# Designing a minibinder against a YtzH-like protein

How can a small protein grip a surface where charged and polar side chains, which water solvates well, mingle with a few hydrophobic ones? That is the problem posed by this largely helical site on a YtzH-like protein from Sporolactobacillaceae. Every structure and binding outcome here is computed, not measured.

Target: MSLTANDRLNLIKDILRTHHLDGAASSSEYQQLYRTAQTLINDSNEQVTNANETLQAISDYSAKGMSLSGYDDHITENKDNLNSWLQTLNHNHPSKGWFAQRL

Starting binder, 94 residues: SSRRHVIRIYDAGGGYGIRSLTEDEARRLIASPDVPEDAKEVLREAIRDPDGHYYRVDPDGTIYELDPEEDTAEELKPSEPAYKAIRAAIELLR

Modelled complex:
């Protein structure tokens, strides 16, 4: 079966957190970010529609990243954006403690 | 200090959460006598090739193997080595 919208949002948050916290990126991460953000935008998922502006910004960030040979300046220039995008995605789709899933 | 994440575990229990297993944490599981040998091999492979290892854990405890490249989610049975590896990882990360 396919990835859920939740899976795609977690993938985006995972990569953005790595860029923001570690200050490091790879070309494959930008390609994955771009593809995943575009899929969410194009699928017209109602549970992410109020995040479409943020998803478009992430897509643009990723497209620029894919065109670069080094990523440090791109990450630094977007440090505040990365944090703001994560806050927006977390606000609309808050995380729960996964330890509570023990059965 | 760069943390090498070898496995990503997504929490789908009514919200979105991420737990990433580092190489050091995977090595701790490999060293544990409580972890089955076939599960240890999954962890060894994740250390050798740390990209592309994504899982989701649902609220009922069901585990899915995710492939973002292929856009697939496949349920893991409890007998599968990957299921055992992720269950052990969840216990470690508590």
């Amino acid at each position: 079966m396919s990835l859920t919208a939740n899976d795609r949002l977690n993938l985006i948050k995972d990569i953005l957190r790595t860029h923001h916290l570690d200050g490091a990126a790879s070309s494959s991460e930008y390609q994955q970010l771009y593809r995943t953000a575009q899929t969410l935008i194009n699928d017209s998922n109602e549970q992410v529609t109020n995040a479409n502006e943020t998803l478009q910004a992430i897509s643009d960030y990723s497209a620029k990243g894919m065109s670069l040979s080094g990523y440090d300046d791109h990450i630094t220039e977007n440090k505040d954006n990365l944090n703001s995008w994560l806050q927006t995605l977390n606000h609309n789709h808050p995380s729960k403690g996964w330890f509570a899933q023990r059965l | 200090s760069s943390r090498r994440h070898v496995i990503r575990i997504y929490d789908a229990g009514g919200g979105y959460g991420i737990r990433s297993l580092t190489e050091d944490e995977a090595r701790r599981l490999i060293a544990s006598p409580d972890v089955p040998e076939d599960a240890k091999e999954v962890l060894r492979e994740a250390i050798r090739d740390p990209d592309g290892h994504y899982y989701r854990v649902d609220p009922d405890g069901t585990i899915y193997e995710l492939d973002p490249e292929e856009d697939t989610a496949e349920e893991l049975k409890p007998s599968e080595p990957a299921y055992k590896a992720i269950r052990a990882a969840i216990e470690l990360l508590r």

Each variant is made from, and compared with, the best design so far, called the incumbent. All mutations are in the binder.

## R8Q, R56K and L66R

On the binder's strands, R8 and R56 form salt bridges with target D14 and D7 respectively, while L66 rests against target L3 and D7. Are these mutations expected to increase affinity?

Result: No; a large decrease is expected. No reliable bound arrangement emerges, possibly because both acidic contact points are disturbed together.

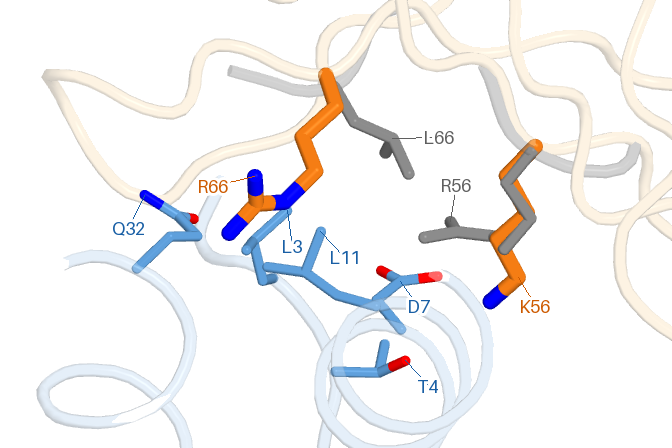
L66R and R56K laid onto the earlier pose, with old side chains gray, new ones orange, and target L3, D7 and L11 blue. The close-ups each come from a single predicted structure, whose polar contacts are dashed; the description keeps to bonds found in a majority of the models.

## G15P

Loop residue G15 grazes target P94 and S95. Is the G15P variant predicted to be a stronger binder?

Result: Yes, stronger in the prediction, and it becomes the incumbent. Proline makes no lasting contact, but the binder shifts, and its D11 gains hydrogen bonds to target N6 and N10. A stiffer loop may favor this placement.

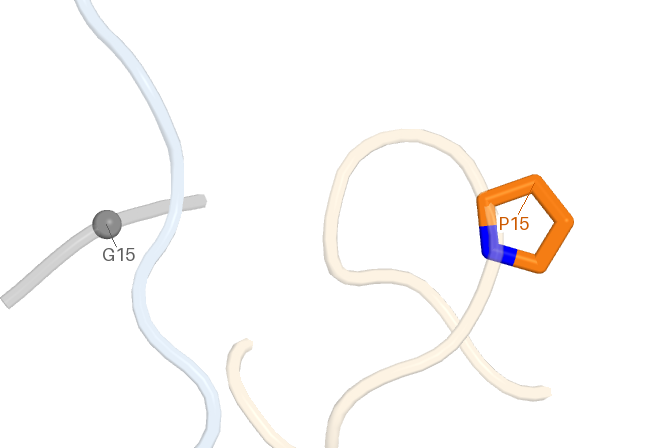
G15P, with the old binder laid onto the new pose and no target residue near enough to draw.

## R56K, L66M and P68L

Binder R56 pairs with target D7, L66 touches target L3 and D7, and loop residue P68 contacts target L11 and R35. Does this variant gain or lose predicted affinity?

Result: It loses a great deal, and the model finds no convincing pose. Though charge and hydrophobicity are preserved, the particular shapes may matter.

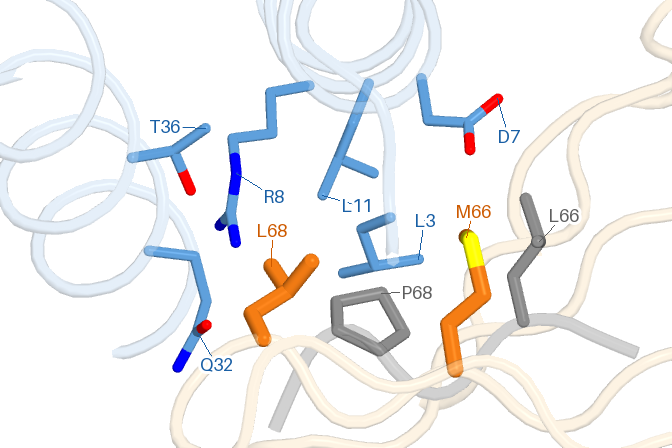
P68L and L66M beside target L3, D7 and L11.

## Y16D

Loop residue Y16 lies against target R17, L86 and N90, and its backbone hydrogen-bonds to target S95. Is predicted binding lower or higher after Y16D?

Result: Neither; it is essentially the same, so the incumbent stays. D16 forms a salt bridge with target R17, perhaps offsetting the lost ring contacts and binder D11's lost bonds to target N6 and N10.

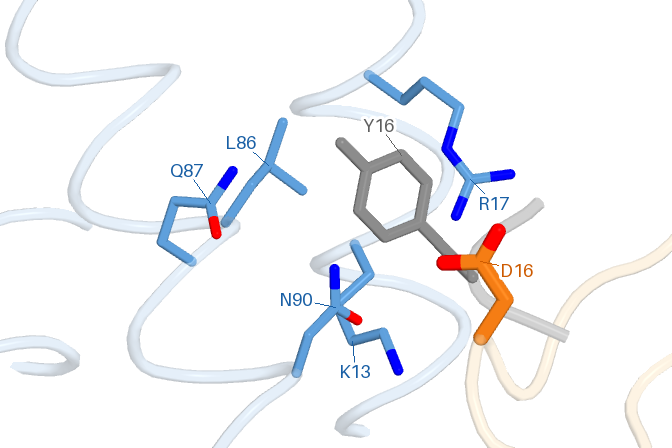
Y16D with target K13, R17, L86 and N90.

## A12P, Y54I, Y64K and R94Q

Strand residues Y54 and Y64 meet target L11 and, faintly, M1. In the loops, A12 skims target G97 to F99 and R94 touches target F99. Should these mutations increase affinity?

Result: No; a decrease is expected. I54 and K64 keep the same partners, but Q94 disengages and the shifted binder loses D11's bonds to target N6 and N10. No single mutation can be blamed.

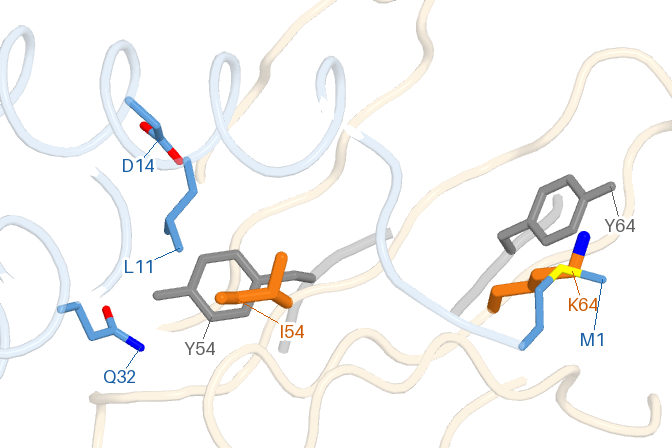
Y54I and Y64K near target M1, L11 and Q32.

## Y10W, D11K and E69I

On the first strand, Y10 covers target N10 and L11 and hydrogen-bonds to target D14; D11 bonds to target N6, N10 and W98. Loop residue E69 brushes target Q32 and R35. Is this variant a stronger binder in the model?

Result: No, it is predicted to be much weaker. W10 touches only target N6 and N10, K11 target W98, and I69 target Q32. Losing the tyrosine hydroxyl and aspartate carboxylate plausibly undoes the strand's hydrogen bonding.

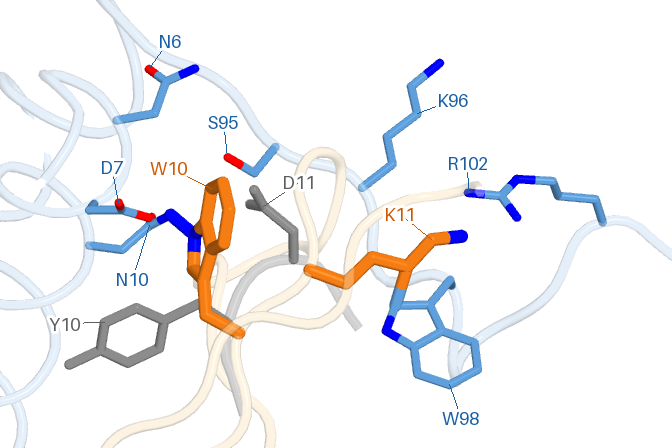
Y10W and D11K with target N6, N10 and W98.

## G17I

Loop residue G17 makes only glancing contact with target S95. Does the G17I variant gain or lose computed affinity?

Result: It loses computed affinity. Isoleucine finds no steady partner, and binder D11 loses its bonds to target N6 and N10. A branched side chain may reshape this version of the loop unfavorably.

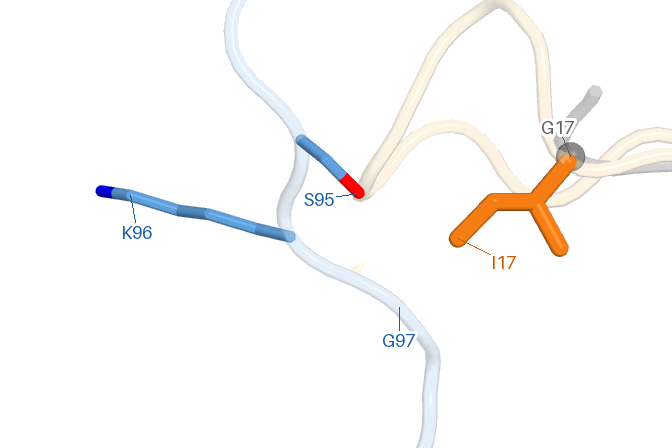
G17I beside target S95, K96 and G97.

## H5K, A12E and Y16D

Among these loop residues, H5 has no steady partner, A12 skims target G97 to F99, and Y16 leans on target R17, L86 and N90. Is modelled binding lower or higher after these mutations?

Result: Higher in the model, and all three join the incumbent. E12 hydrogen-bonds to target N6 despite lying near acidic D7, D16 pairs with target R17, and K5 grazes target D14. Y16D alone was neutral, which suggests the gain needs at least one of its companions.

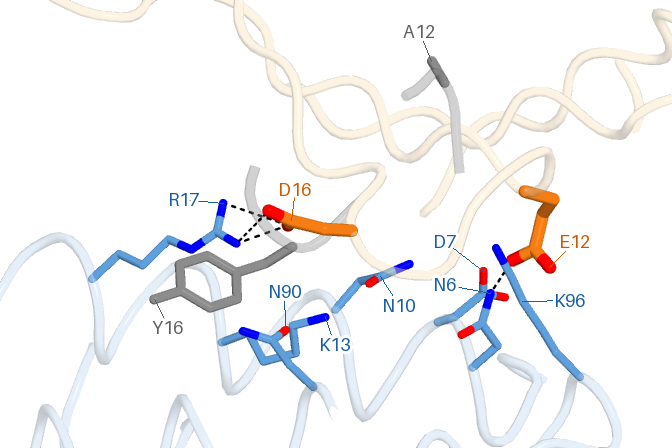
Y16D and A12E with target N6, D7 and R17.

## R56I, L66Q and D71E

Strand residues R56 and D71 form salt bridges with target D7 and target R8 respectively; L66 sits against target L3 and D7. Are these mutations expected to raise affinity?

Result: No; a steep fall is expected, with no dependable pose. Removing both a positive charge and a hydrophobic contact around target D7 is a likely cause.

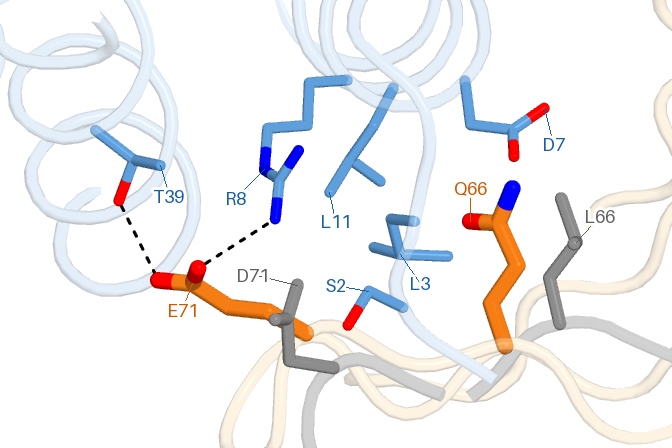
D71E and L66Q near target L3, D7 and R8.

## R8K, G13L and A73F

Binder R8 pairs with target D14, loop residue G13 has no stable contact, and strand residue A73 bonds backbone to backbone with target M1. Is this variant predicted to bind more strongly?

Result: No, the prediction is far weaker. K8 keeps the salt bridge, F73 reaches target L3, and L13 brushes target R102. However, the binder moves and its Y10 leaves target D14, which may outweigh the added contacts.

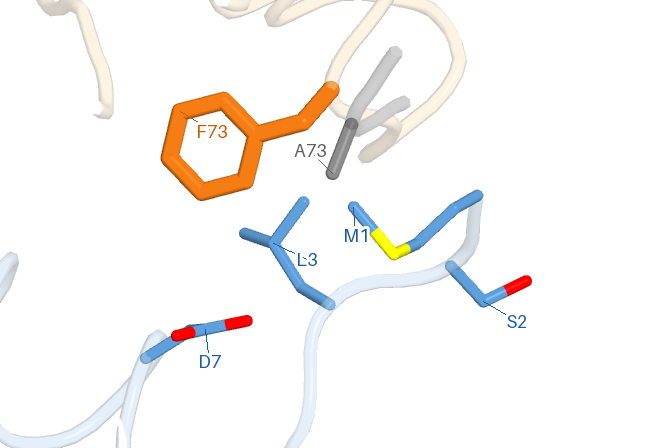
A73F beside target M1, S2, L3 and D7.

## R8E, I18V and R56W

Binder R8 and R56 pair with target D14 and D7, while I18, on the second strand, spans target N10, K13, D14 and R17. Does this variant gain or lose predicted affinity?

Result: It loses heavily, and no trustworthy pose is predicted. Both arginines are gone, and glutamate would probably repel target D14.

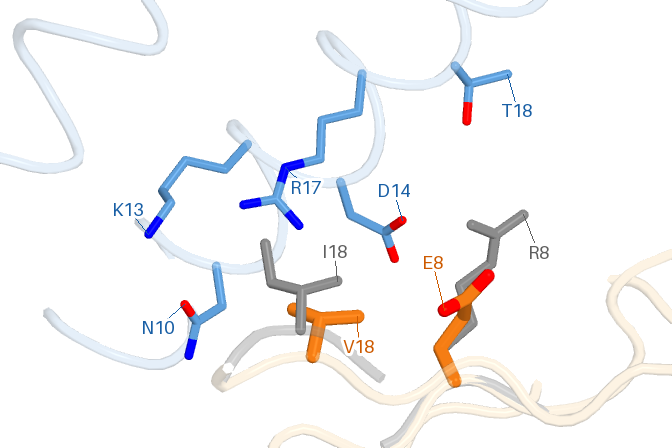
I18V and R8E laid onto the earlier pose, near target K13, D14 and R17.

## L66F

L66, on the fourth strand, nestles against target L3 and D7. Is computed binding lower or higher after L66F?

Result: Much lower in the model. Phenylalanine keeps contact with target L3 but loses D7, and the binder shifts. The rigid ring apparently fits poorly where leucine sat.

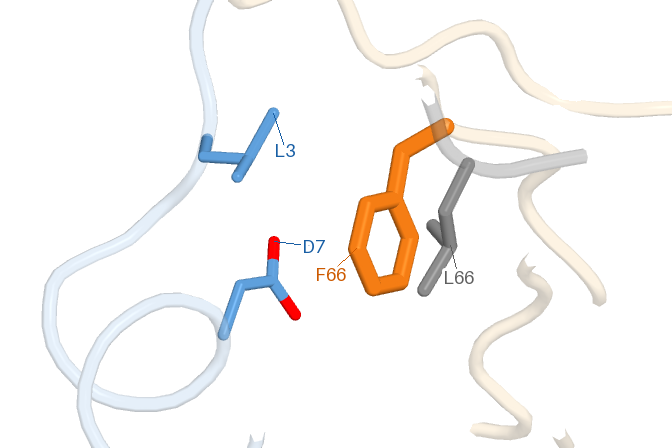
L66F with target L3 and D7.

## R8T

From the first strand, binder R8 forms a salt bridge with target D14. Is R8T expected to increase affinity?

Result: No; a decrease is expected. Threonine scarcely reaches target D14, and binder Y10 loses target L11 and D14. Binder K5 takes over the salt bridge, but seemingly cannot hold the strand in place.

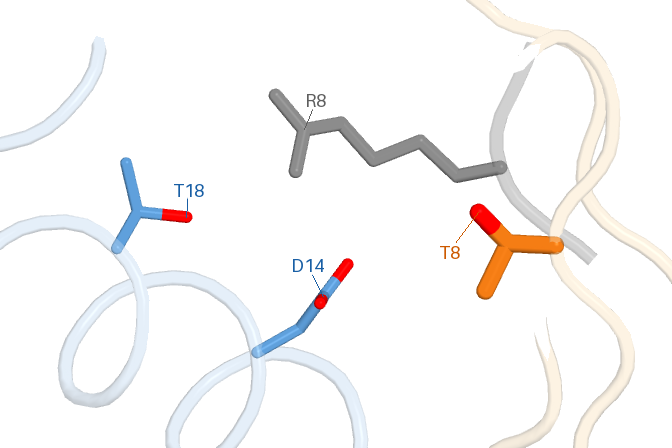
R8T near target D14 and T18.

## G17I, Y54F, E70K and D71Q

Loop residues G17 and E70 lack steady contacts. On the strands, Y54 touches target L11 and D71 pairs with target R8. Is this variant a stronger binder in the prediction?

Result: Yes, it is modelled as stronger, and all four carry forward. Q71 hydrogen-bonds to target R8, T36 and the L3 backbone, and lies against target R35 and T39. F54 adds target Q32, I17 touches lightly, and K70 stays free. In the shifted pose, binder R8 gains target T18 and E29. Glutamine's longer reach and its ability to both donate and accept hydrogen bonds may help, though its effect is not isolated.

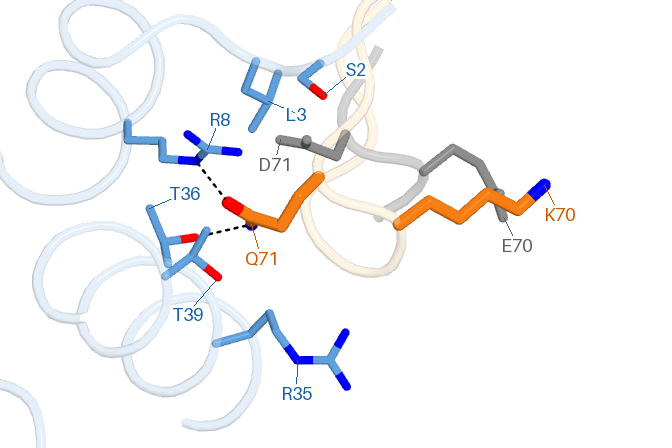
D71Q and E70K with target L3, R8, R35 and T36.

## K5M, I18V, Y64W and P68L

Binder I18 spans target N10, K13, D14 and R17, and P68 meets target L11 and Q32. K5 grazes target T18 and D22, and Y64 target M1. Does this variant gain or lose modelled affinity?

Result: It loses much of its modelled affinity. M5 reaches target R102, W64 rests on target M1, and L68 keeps proline's partners. The shorter V18 misses target K13 and R17, and binder Y10 loses its hydrogen bond to target D14; both losses may contribute.

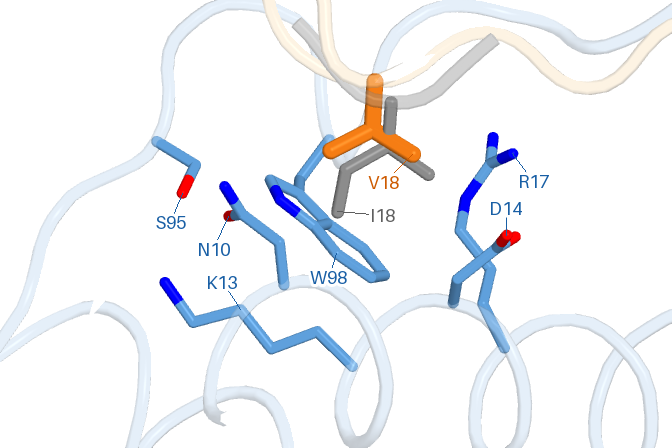
I18V beside target N10, K13, D14 and R17.

## K5R, F54M, P68I and T72Y

Binder F54 and P68 both contact target L11 and Q32. K5 skims target T18 and D22, and strand residue T72 the target's first three residues. Is predicted binding lower or higher after these mutations?

Result: Far lower in the prediction. R5 gains a salt bridge with target D22 and Y72 remains peripheral, but M54 and I68 both lose target Q32. The two rings may have fitted this patch better than open chains do.

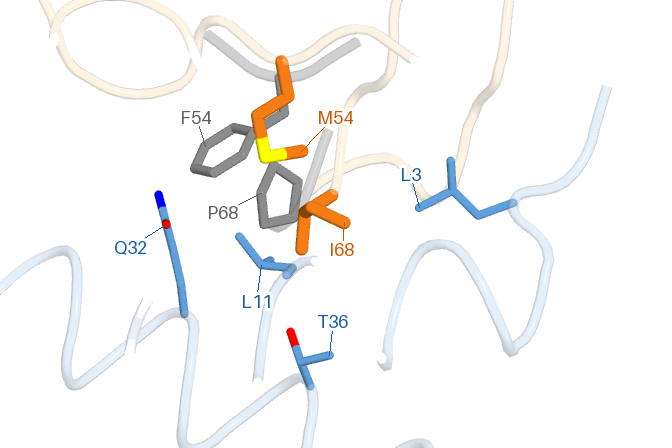
P68I and F54M near target L3, L11, Q32 and T36.

## The final design

The best design carries H5K, A12E, G15P, Y16D, G17I, Y54F, E70K and D71Q. It is predicted to bind far better than the start, with a confidently modelled interface.

Final binder: SSRRKVIRIYDEGGPDIIRSLTEDEARRLIASPDVPEDAKEVLREAIRDPDGHFYRVDPDGTIYELDPEKQTAEELKPSEPAYKAIRAAIELLR

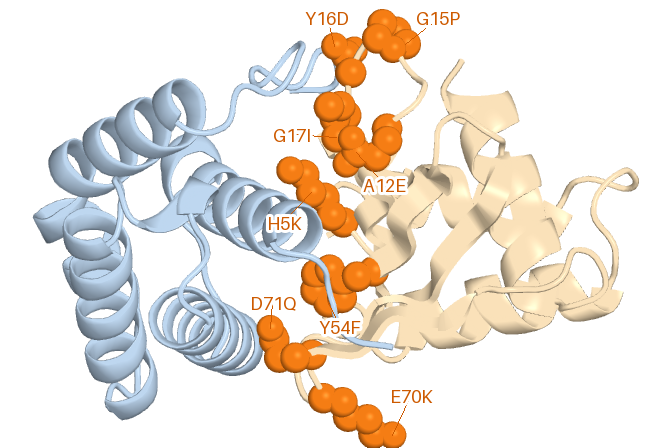
The final complex, with the target pale blue, the binder pale orange and the mutated side chains as orange spheres.

## What this target wants

The predictions favor arginines at binder positions 8 and 56, facing target D14 and D7. Beside them, a tyrosine at 10 offers its hydroxyl to target D14, and an isoleucine at 18 spans the neighboring helix surface. Target L3 and L11 are covered by closely fitting hydrophobic residues: leucine at 66, an aromatic ring at 54 and proline at 68.

At the edges, the favored design has glutamine at 71 bonding to target R8 and T36, glutamate at 12 bonding to target N6 and N10, and proline at 15, which probably shapes the loop. Most of these preferences come from combined mutations, and context matters: G17I hurts alone yet appears in the best design.

The predictions argue most directly against a short, neutral residue at 8 or a bulky ring at 66. More tentatively, they advise against replacing binder R56 or P68, trimming I18, or pulling Y10 away from target D14.